Scientist: The target is a nonstructural protein from Microviridae sp.: MRLEIFSVFDIALGAFGRPMFLNSVGQAMRSFSDEVNRKSDDNNMYRHPEDFALFHCGTWVDDDGSFEVFDRPQRLTNAVDVLVKEN

The starting antibody Fv, numbered sequentially along each chain, is: VH: QVQLVQSGGEVKKPGASVKVSCKASGYTFTESDYSWVRQAPGQGLEWMGWINPNSGLTNYEQKFQGRVTMTTDTSTGTAYMELRSLTSDDTAVYYCARDDEEDYLSPGIRAMAVWGQGTTVTVSS VL: DIQLTQSPDSLAVSLGERATINCKSSQSLLHPSIGVNLLAWYQQKPGQPPKLLIYWASTRFSGVPDRFSGSGSGTDFTLTISSLQAEDVAVYYCQQGFLSPRTFGGGTKVDIK

Here is the predicted structure of the unmutated complex.
């Protein structure tokens, strides 16, 4: 089994969040988009989407417990680019 | 040397489709987003949309939504834009451009630093 | 959508004189956490693709001559050519990258008087 490794970078903090291990890039994109668009006063990604981006960091392989990481995290999207607009 | 080389000009009839290619070289293809911009004769620049080659995420300008498809082939380092149901209003030069950033952790410059040479598409009956 | 309004539509300036182009945004382009404005300026000559001059409102792109400078914040931005050269005859566009869809200003044609 292979899990893809993702993290959200917070520009205001200058830091990556806790890594997430998911089955695919598509799953990560959907989860990120859903959270960015969750309208709530306690959701900083909805309130300040300009500060957040989703990155793909590598792959974890359960056969040997190895990590296949990129030379640098690869940006998948900025939060502003998945924010659903309303008229 | 960083460059984008586009496919050659095309003449199309109304109702046809066109697919323009944009081959990237001189850098890692997946480190940038790719935008498509068109310019009708004597007119200004019109942003059509962009694609992220890592996620496949696209963002299309609303007037093209449903008529445009942007794709990439990471194995060849090539971006594609297909515009369907052409009318004479689609006669323009079509540019691909690299959305790029000086720092990969920034929000990006959200601007196009490297442009292809342009592809002229003429739609006439 | 964010509208960008450029002024003037055209401008004639004597060789060696200052050219000033304005771009007004319908809403703020400021990224508050890093303090940059997501506005770019392009130069386009006939038969050529646009060339990036300025990004983040005031940061000159690599290889762009010092006579080009950008200023402004929030909604009001200016491109200045401090000493116009013959090769600066072109159409200039502003572009915002703050929201999708990205939008361009209508362009400003700069000619030698």
């Amino acid at each position: 089994m292979r899990l893809e490794i993702f993290s959200v970078f917070d520009i205001a903090l200058g830091a990556f969040g806790r890594p997430m291990f998911l089955n695919s890039v598509g799953q990560a994109m959907r989860s990120f988009s859903d959270e960015v668009n969750r309208k709530s006063d306690d959701n900083n990604m909805y309130r300040h989407p300009e500060d957040f981006a989703l990155f793909h960091c590598g792959t974890w392989v359960d056969d040997d417990g190895s990590f296949e990481v990129f030379d640098r995290p690869q940006r998948l999207t900025n939060a502003v680019d998945v924010l659903v607009k309303e008229n | 040397q960083v460059q984008l080389v586009q496919s050659g000009g095309e003449v199309k009839k109304p109702g046809a489709s066109v697919k323009v290619s944009c081959k990237a070289s001189g850098y890692t293809f997946t480190e940038s987003d790719y935008s498509w911009v068109r310019q009708a004769p004597g007119q200004g620049l019109e942003w059509m949309g962009w694609i992220n080659p890592n996620s496949g995420l696209t963002n299309y300008e609303q007037k093209f939504q449903g008529r445009v498809t942007m794709t990439t082939d990471t194995s060849t380092g090539t971006a594609y834009m297909e515009l369907r149901s052409l009318t004479s209003d689609d006669t323009a030069v079509y540019y691909c451009a690299r959305d790029d950033e000086e720092d990969y952790l920034s929000p990006g410059i959200r601007a196009m630093a490297v442009w292809g040479q342009g592809t002229t598409v003429t739609v006439s009956s | 959508d964010i509208q960008l309004t450029q002024s003037p539509d055209s401008l004639a300036v004597s060789l060696g004189e200052r050219a000033t182009i304005n771009c007004k945004s319908s809403q703020s382009l400021l990224h508050p956490s890093i303090g940059v404005n997501l506005l770019a300026w392009y130069q386009q000559k006939p038969g050529q693709p646009p060339k990036l001059l300025i990004y983040w409102a005031s940061t000159r792109f690599s290889g762009v001559p010092d006579r080009f400078s950008g200023s402004g914040s929030g909604t009001d931005f200016t491109l200045t050519i401090s000493s116009l050269q013959a090769e600066d005859v072109a159409v200039y566009y502003c572009q915002q990258g703050f929201l999708s869809p990205r939008t361009f200003g209508g362009g400003t044609k700069v000619d030698i008087k």

Colleague: All the structures are models of the target with its binder, so the outcomes too are predictions rather than measurements.

Scientist: The first candidate is heavy-chain T30G/S106L with light-chain P32L. T30 grazes target Q74, the S106 backbone hydrogen-bonds to target R75, and P32 rests on target E50. Is predicted binding gained or reduced?

Colleague: Reduced, and no reliable pose emerges. Removing a threonine and a proline may loosen the loops, but no single change can be blamed. The starting design remains the parent.

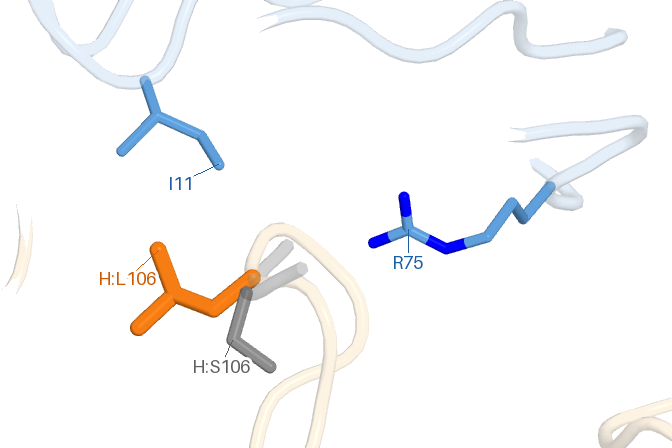
Heavy-chain S106L is shown near target I11 and R75, with the old side chain gray, the new one orange and target residues blue. Throughout, dashed lines are the polar contacts of just the one model drawn; a bond that most other predictions lack is treated as absent in the text.

Scientist: Light-chain F98, in CDR-L3, only brushes target V80. Is it true that F98P is expected to bind more poorly than the parent?

Colleague: Yes, far more poorly, with no dependable placement. So faint a contact hardly explains that; proline may distort the loop.

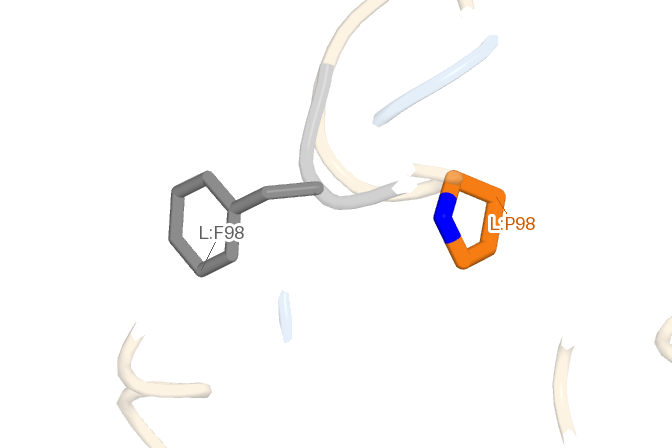
Light-chain F98P is overlaid on the parent's pose, with no target residue close enough to draw.

Scientist: Next is heavy-chain L57E with light-chain H31R. L57 lies against target M29, while H31 touches target E50 and hydrogen-bonds to its backbone. Is modelled binding diminished?

Colleague: No, it is about the same, and the parent stays. Both new residues keep those contacts, and E57 adds a hydrogen bond to target T77. The pose shifts, bringing heavy-chain D33 into a salt bridge with target R75, and heavy-chain N54 and E102 against target Q74 and I11. These extra contacts bring no clear advantage.

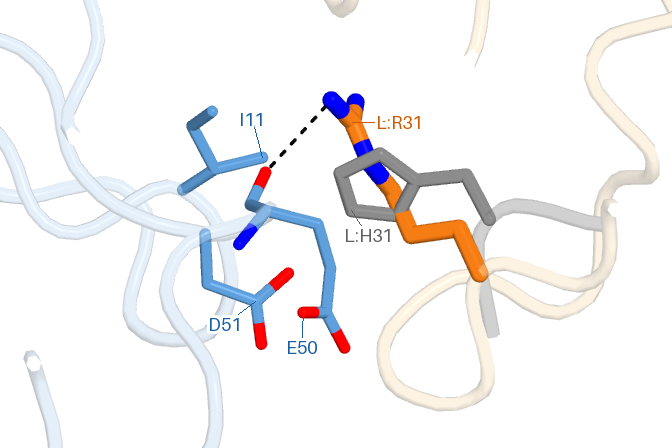
Light-chain H31R is shown with target I11, E50 and D51.

Scientist: Suppose heavy-chain L105R and light-chain H31Y are introduced, replacing residues that meet target F9 and E50, respectively. What happens to binding?

Colleague: It is predicted to weaken, and the pose becomes uncertain. Putting a charge against a phenylalanine in place of a hydrophobic leucine could be costly, though the tyrosine may contribute.

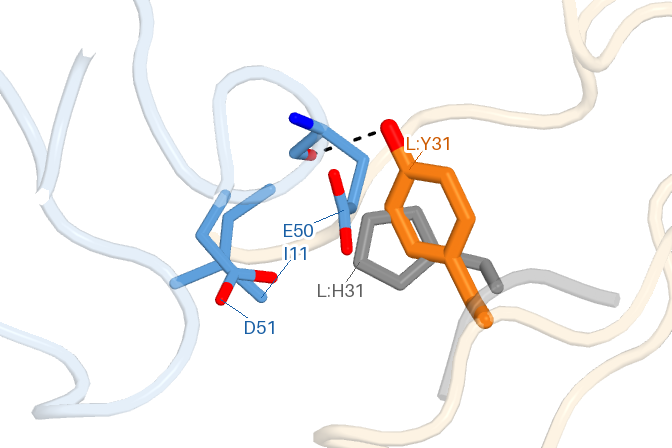
Light-chain H31Y appears beside target I11, E50 and D51.

Scientist: Light-chain S33, in CDR-L1, sits against target A12 and hydrogen-bonds to target D51. Does S33F help or hurt?

Colleague: It hurts predicted binding, leaving no convincing complex. Phenylalanine's side chain cannot donate a hydrogen bond, so the aspartate probably loses a partner.

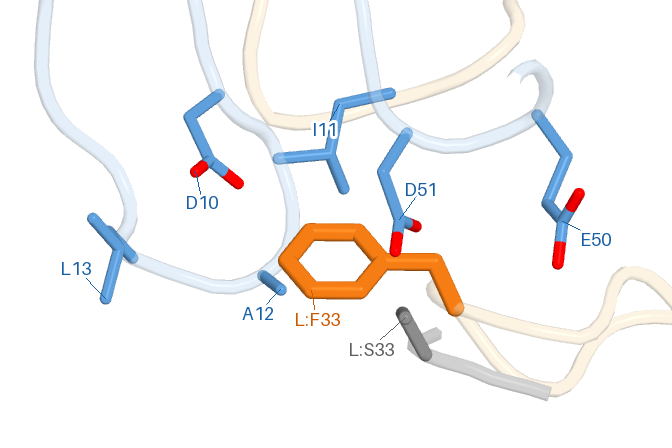
Light-chain S33F is overlaid on the parent's pose near target D10, A12, E50 and D51.

Scientist: Heavy-chain S55, in CDR-H2, nestles against target M29 and L76 and hydrogen-bonds to the L76 backbone. Is computed binding gained or reduced with S55H?

Colleague: Greatly reduced, without a trustworthy pose. The ring may be too large for a spot where serine reaches the backbone of a target strand.

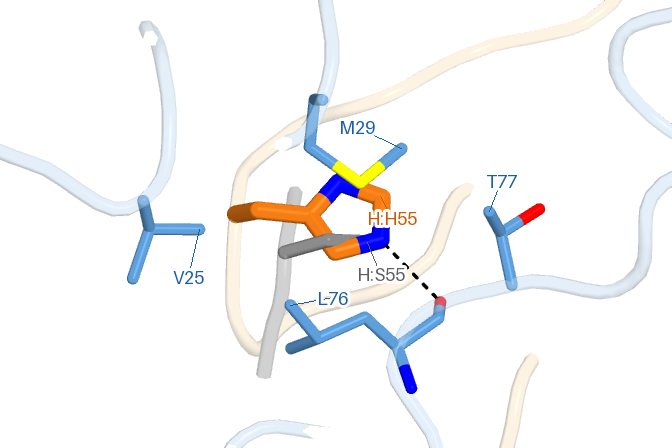
Heavy-chain S55H is drawn with target V25, M29, L76 and T77.

Scientist: Heavy-chain S55N/L105Y with light-chain H31R replaces that same serine, the leucine on target F9 and the histidine on target E50. Would you expect poorer binding than the parent's?

Colleague: Yes, the prediction is far poorer, and the complex is unresolved. H31R is tolerated alongside heavy-chain L57E, which points toward the two heavy-chain changes. Asparagine, like histidine, may fit badly at 55.

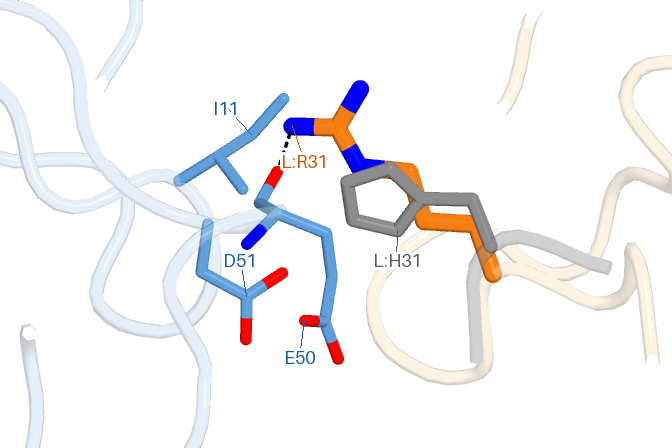
Light-chain H31R is pictured near target I11, E50 and D51.

Scientist: Light-chain S100, in CDR-L3, hydrogen-bonds through its backbone to target K85. Is predicted binding diminished in the S100Y candidate?

Colleague: Yes, severely, and no firm pose is found. Tyrosine has the same backbone groups, so its bulk is the likelier problem.

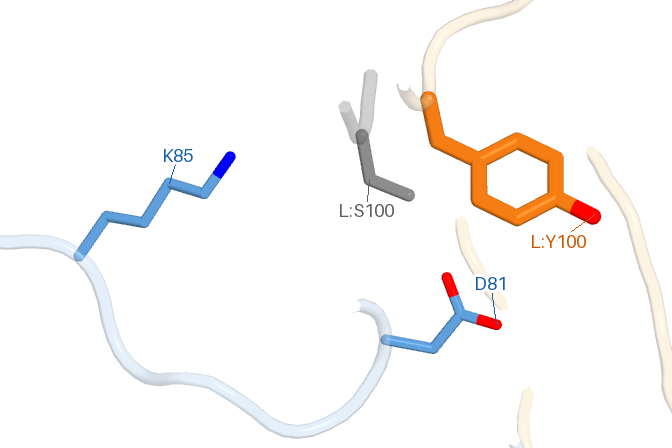
Light-chain S100Y is shown with target D81 and K85.

Scientist: Suppose light-chain S33L replaces the serine that meets target A12 and D51. What happens then?

Colleague: Modelled binding weakens sharply, with no settled arrangement. As with phenylalanine, a nonpolar side chain seems ill suited to these acidic surroundings.

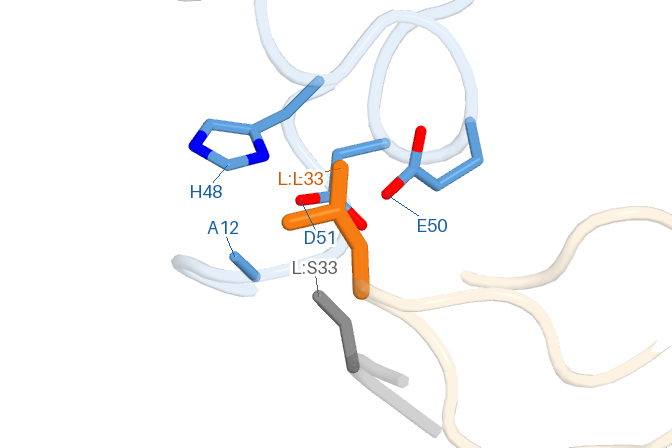
Light-chain S33L is overlaid on the parent's pose beside target A12, H48, E50 and D51.

Scientist: Now take heavy-chain E31Y/N59W with light-chain S33R. E31 and N59 just reach target R72 and D81, respectively, and S33 contacts target A12 and D51. Does this help or hurt?

Colleague: It helps predicted binding greatly, and this candidate becomes the parent. Light-chain R33 lies against target A12 and D51 and forms salt bridges with E50 and D51. Heavy-chain Y31 leans on target R72, while W59 hydrogen-bonds to the backbone of target D81 and touches K85. Heavy-chain T30 also gains a hydrogen bond to target Q74. Charge pairing and broader aromatic surfaces plausibly both matter, but their shares are unknown.

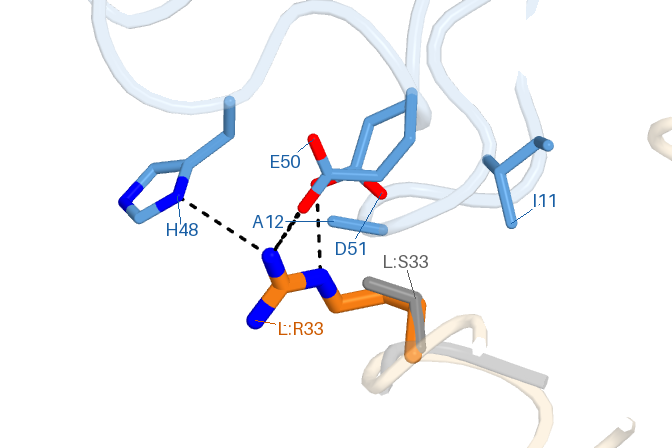
Light-chain S33R appears with target A12, H48, E50 and D51.

Scientist: Light-chain R33I/F98V replaces that salt-bridging arginine and the phenylalanine skimming target V80. Is expected binding gained or reduced?

Colleague: Much reduced. I33 keeps only target A12, and V98 has no consistent contact. Light-chain S100 loses its hydrogen bonds to target D81 and K85, and heavy-chain Y104 leaves target F16, although heavy-chain Y31 picks up target Q74. The lost salt bridges are a likely cause, in line with the other nonpolar residues at 33, but valine may share responsibility.

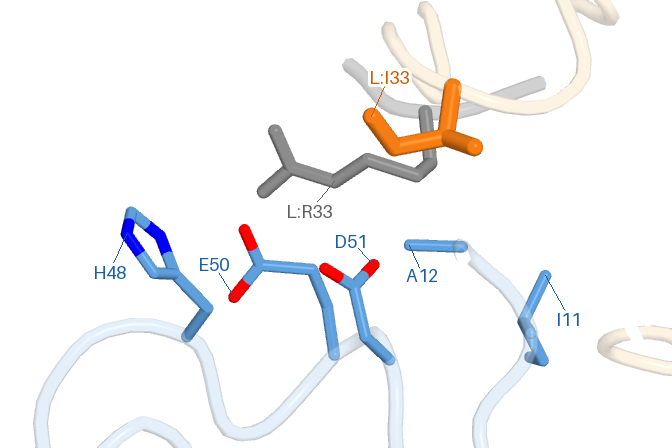
Light-chain R33I is drawn near target A12, H48, E50 and D51.

Scientist: Heavy-chain Y31E with light-chain R33S/I34E restores two starting residues and adds a glutamate. Y31 contacts target R72, R33 pairs with target E50 and D51, and I34 grazes target I11. Is it true that this binds more poorly in the models?

Colleague: Yes, far more poorly, with no credible pose. Removing a positive charge and adding a negative one near the target's acids probably creates repulsion. Keeping heavy-chain W59 is not enough to offset these changes.

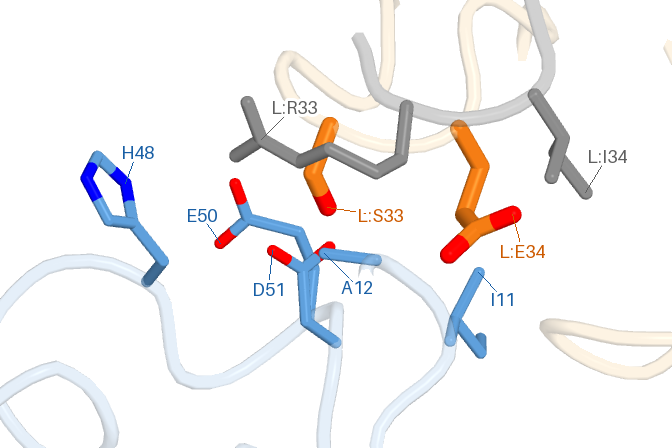
Light-chain R33S/I34E is overlaid on the parent's pose near target I11, A12, E50 and D51.

Scientist: Heavy-chain W50 presses against target D81, and G108, in CDR-H3, has no stable contact. Is predicted binding diminished in W50F/G108P?

Colleague: No, it is enhanced, and both changes carry forward. F50 still meets target D81, and P108 lightly touches target I11, R75 and N78. Light-chain H31 gains a hydrogen bond to target D51 and light-chain I34 settles on target I11, while light-chain S100 loses its backbone bond to target K85. Proline may stiffen the loop in a useful shape, though the smaller ring at 50 could also help.

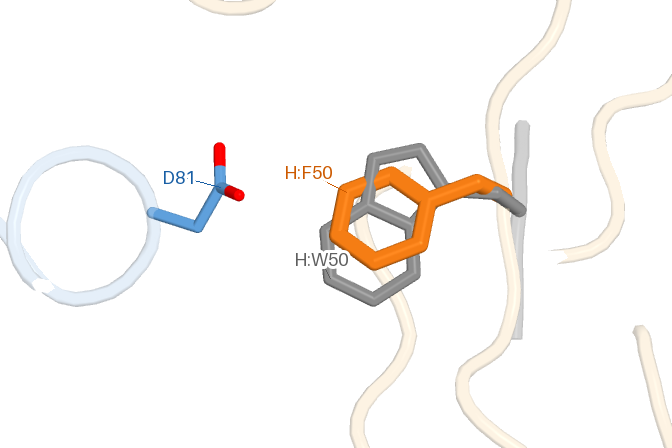
Heavy-chain W50F is shown beside target D81.

Scientist: Light-chain H31 now touches target E50 and D51, hydrogen-bonding to D51 and the E50 backbone. Suppose H31A is introduced. What happens to binding?

Colleague: It is predicted to improve, making this the new parent. Alanine gives up both hydrogen bonds but stays against target E50. Light-chain I34 and F98 now meet target D51 and E50, respectively, and heavy-chain P108 closes onto target I11. The smaller residue apparently lets its neighbours fit more closely.

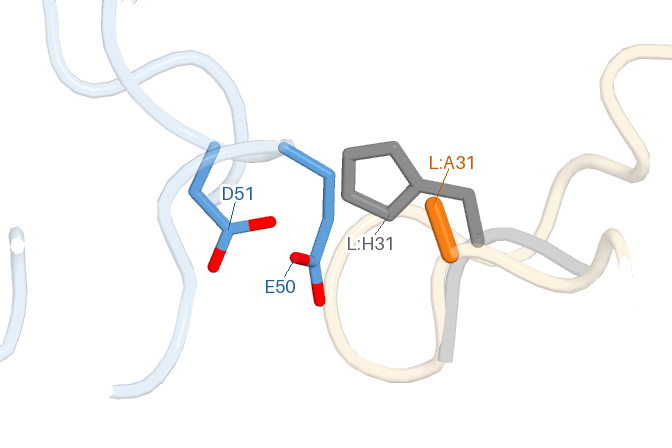
Light-chain H31A is pictured with target E50 and D51.

Scientist: Does heavy-chain Y31Q/F50N with light-chain A31K help or hurt? The old residues rest on target R72, D81 and E50, in that order.

Colleague: It hurts computed binding badly. Q31 and K31 keep their partners, but N50 has no lasting contact. Heavy-chain P108 leaves target I11, and light-chain I34 and L99 leave target D51 and V80. Losing the aromatic rings may cost packing, and lysine may undo the closer fit that alanine allows.

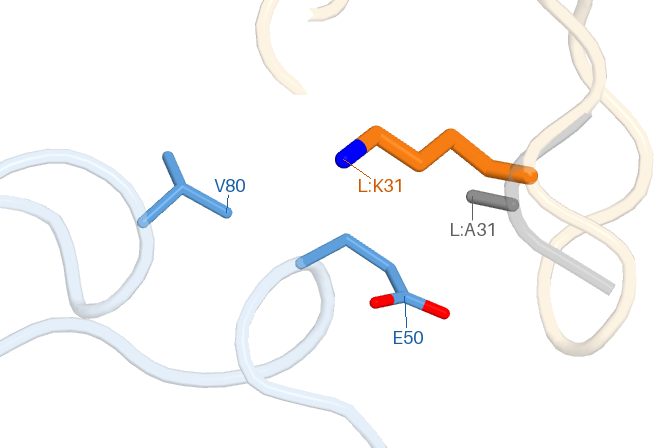
Light-chain A31K appears near target E50 and V80.

Scientist: Heavy-chain W59 lies against target D81, while heavy-chain D100 makes no regular contact. Is predicted binding gained or reduced with W59R/D100Q?

Colleague: Neither; it is about the same, so the parent stays. R59 hydrogen-bonds to the backbone of target D81, Q100 remains unengaged, and light-chain L99 loses target V80. Tryptophan seems replaceable at 59, at least in this pairing.

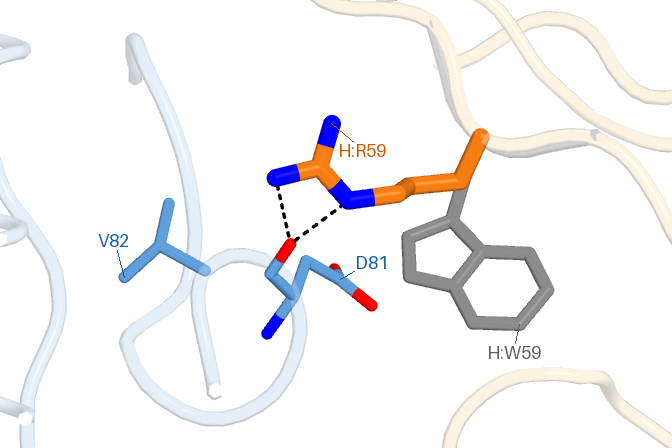
Heavy-chain W59R is drawn with target D81 and V82.

Scientist: Which design is best overall?

Colleague: The one carrying heavy-chain E31Y/W50F/N59W/G108P and light-chain H31A/S33R. Its interface is modelled with confidence, and it is predicted to bind far better than the start: VH: QVQLVQSGGEVKKPGASVKVSCKASGYTFTYSDYSWVRQAPGQGLEWMGFINPNSGLTWYEQKFQGRVTMTTDTSTGTAYMELRSLTSDDTAVYYCARDDEEDYLSPPIRAMAVWGQGTTVTVSS VL: DIQLTQSPDSLAVSLGERATINCKSSQSLLAPRIGVNLLAWYQQKPGQPPKLLIYWASTRFSGVPDRFSGSGSGTDFTLTISSLQAEDVAVYYCQQGFLSPRTFGGGTKVDIK

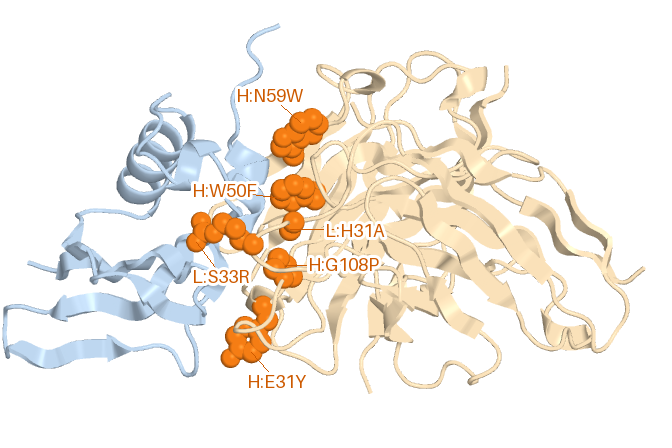
The whole final complex shows the target in pale blue, the binder in pale orange and side chains that differ from the start as orange spheres.

Scientist: What does this target want from a binder?

Colleague: The predictions favor arginine at light-chain 33, which in the final model forms salt bridges with target D10 and D51. Nearby, they favor a small alanine at light-chain 31, with I34 and F98 packing around it.

On the heavy chain, the favored design keeps a small serine at 55, joining N52 and N54 in hydrogen bonds to the backbone of target R75 and L76. Aromatic Y31 and F50 cover target R72 and D81, and R110 pairs with D81, which either tryptophan or arginine at 59 can also reach. In CDR-H3, Y104, L105, P107 and P108 cover a hydrophobic surface including target F9, I11, F16 and F55. Many of these roles are inferred from contacts or combined changes.

The predictions argue against nonpolar residues at light-chain 33, proline at light-chain 98, bulky rings at heavy-chain 55 or light-chain 100, and probably added negative charge near target E50 and D51.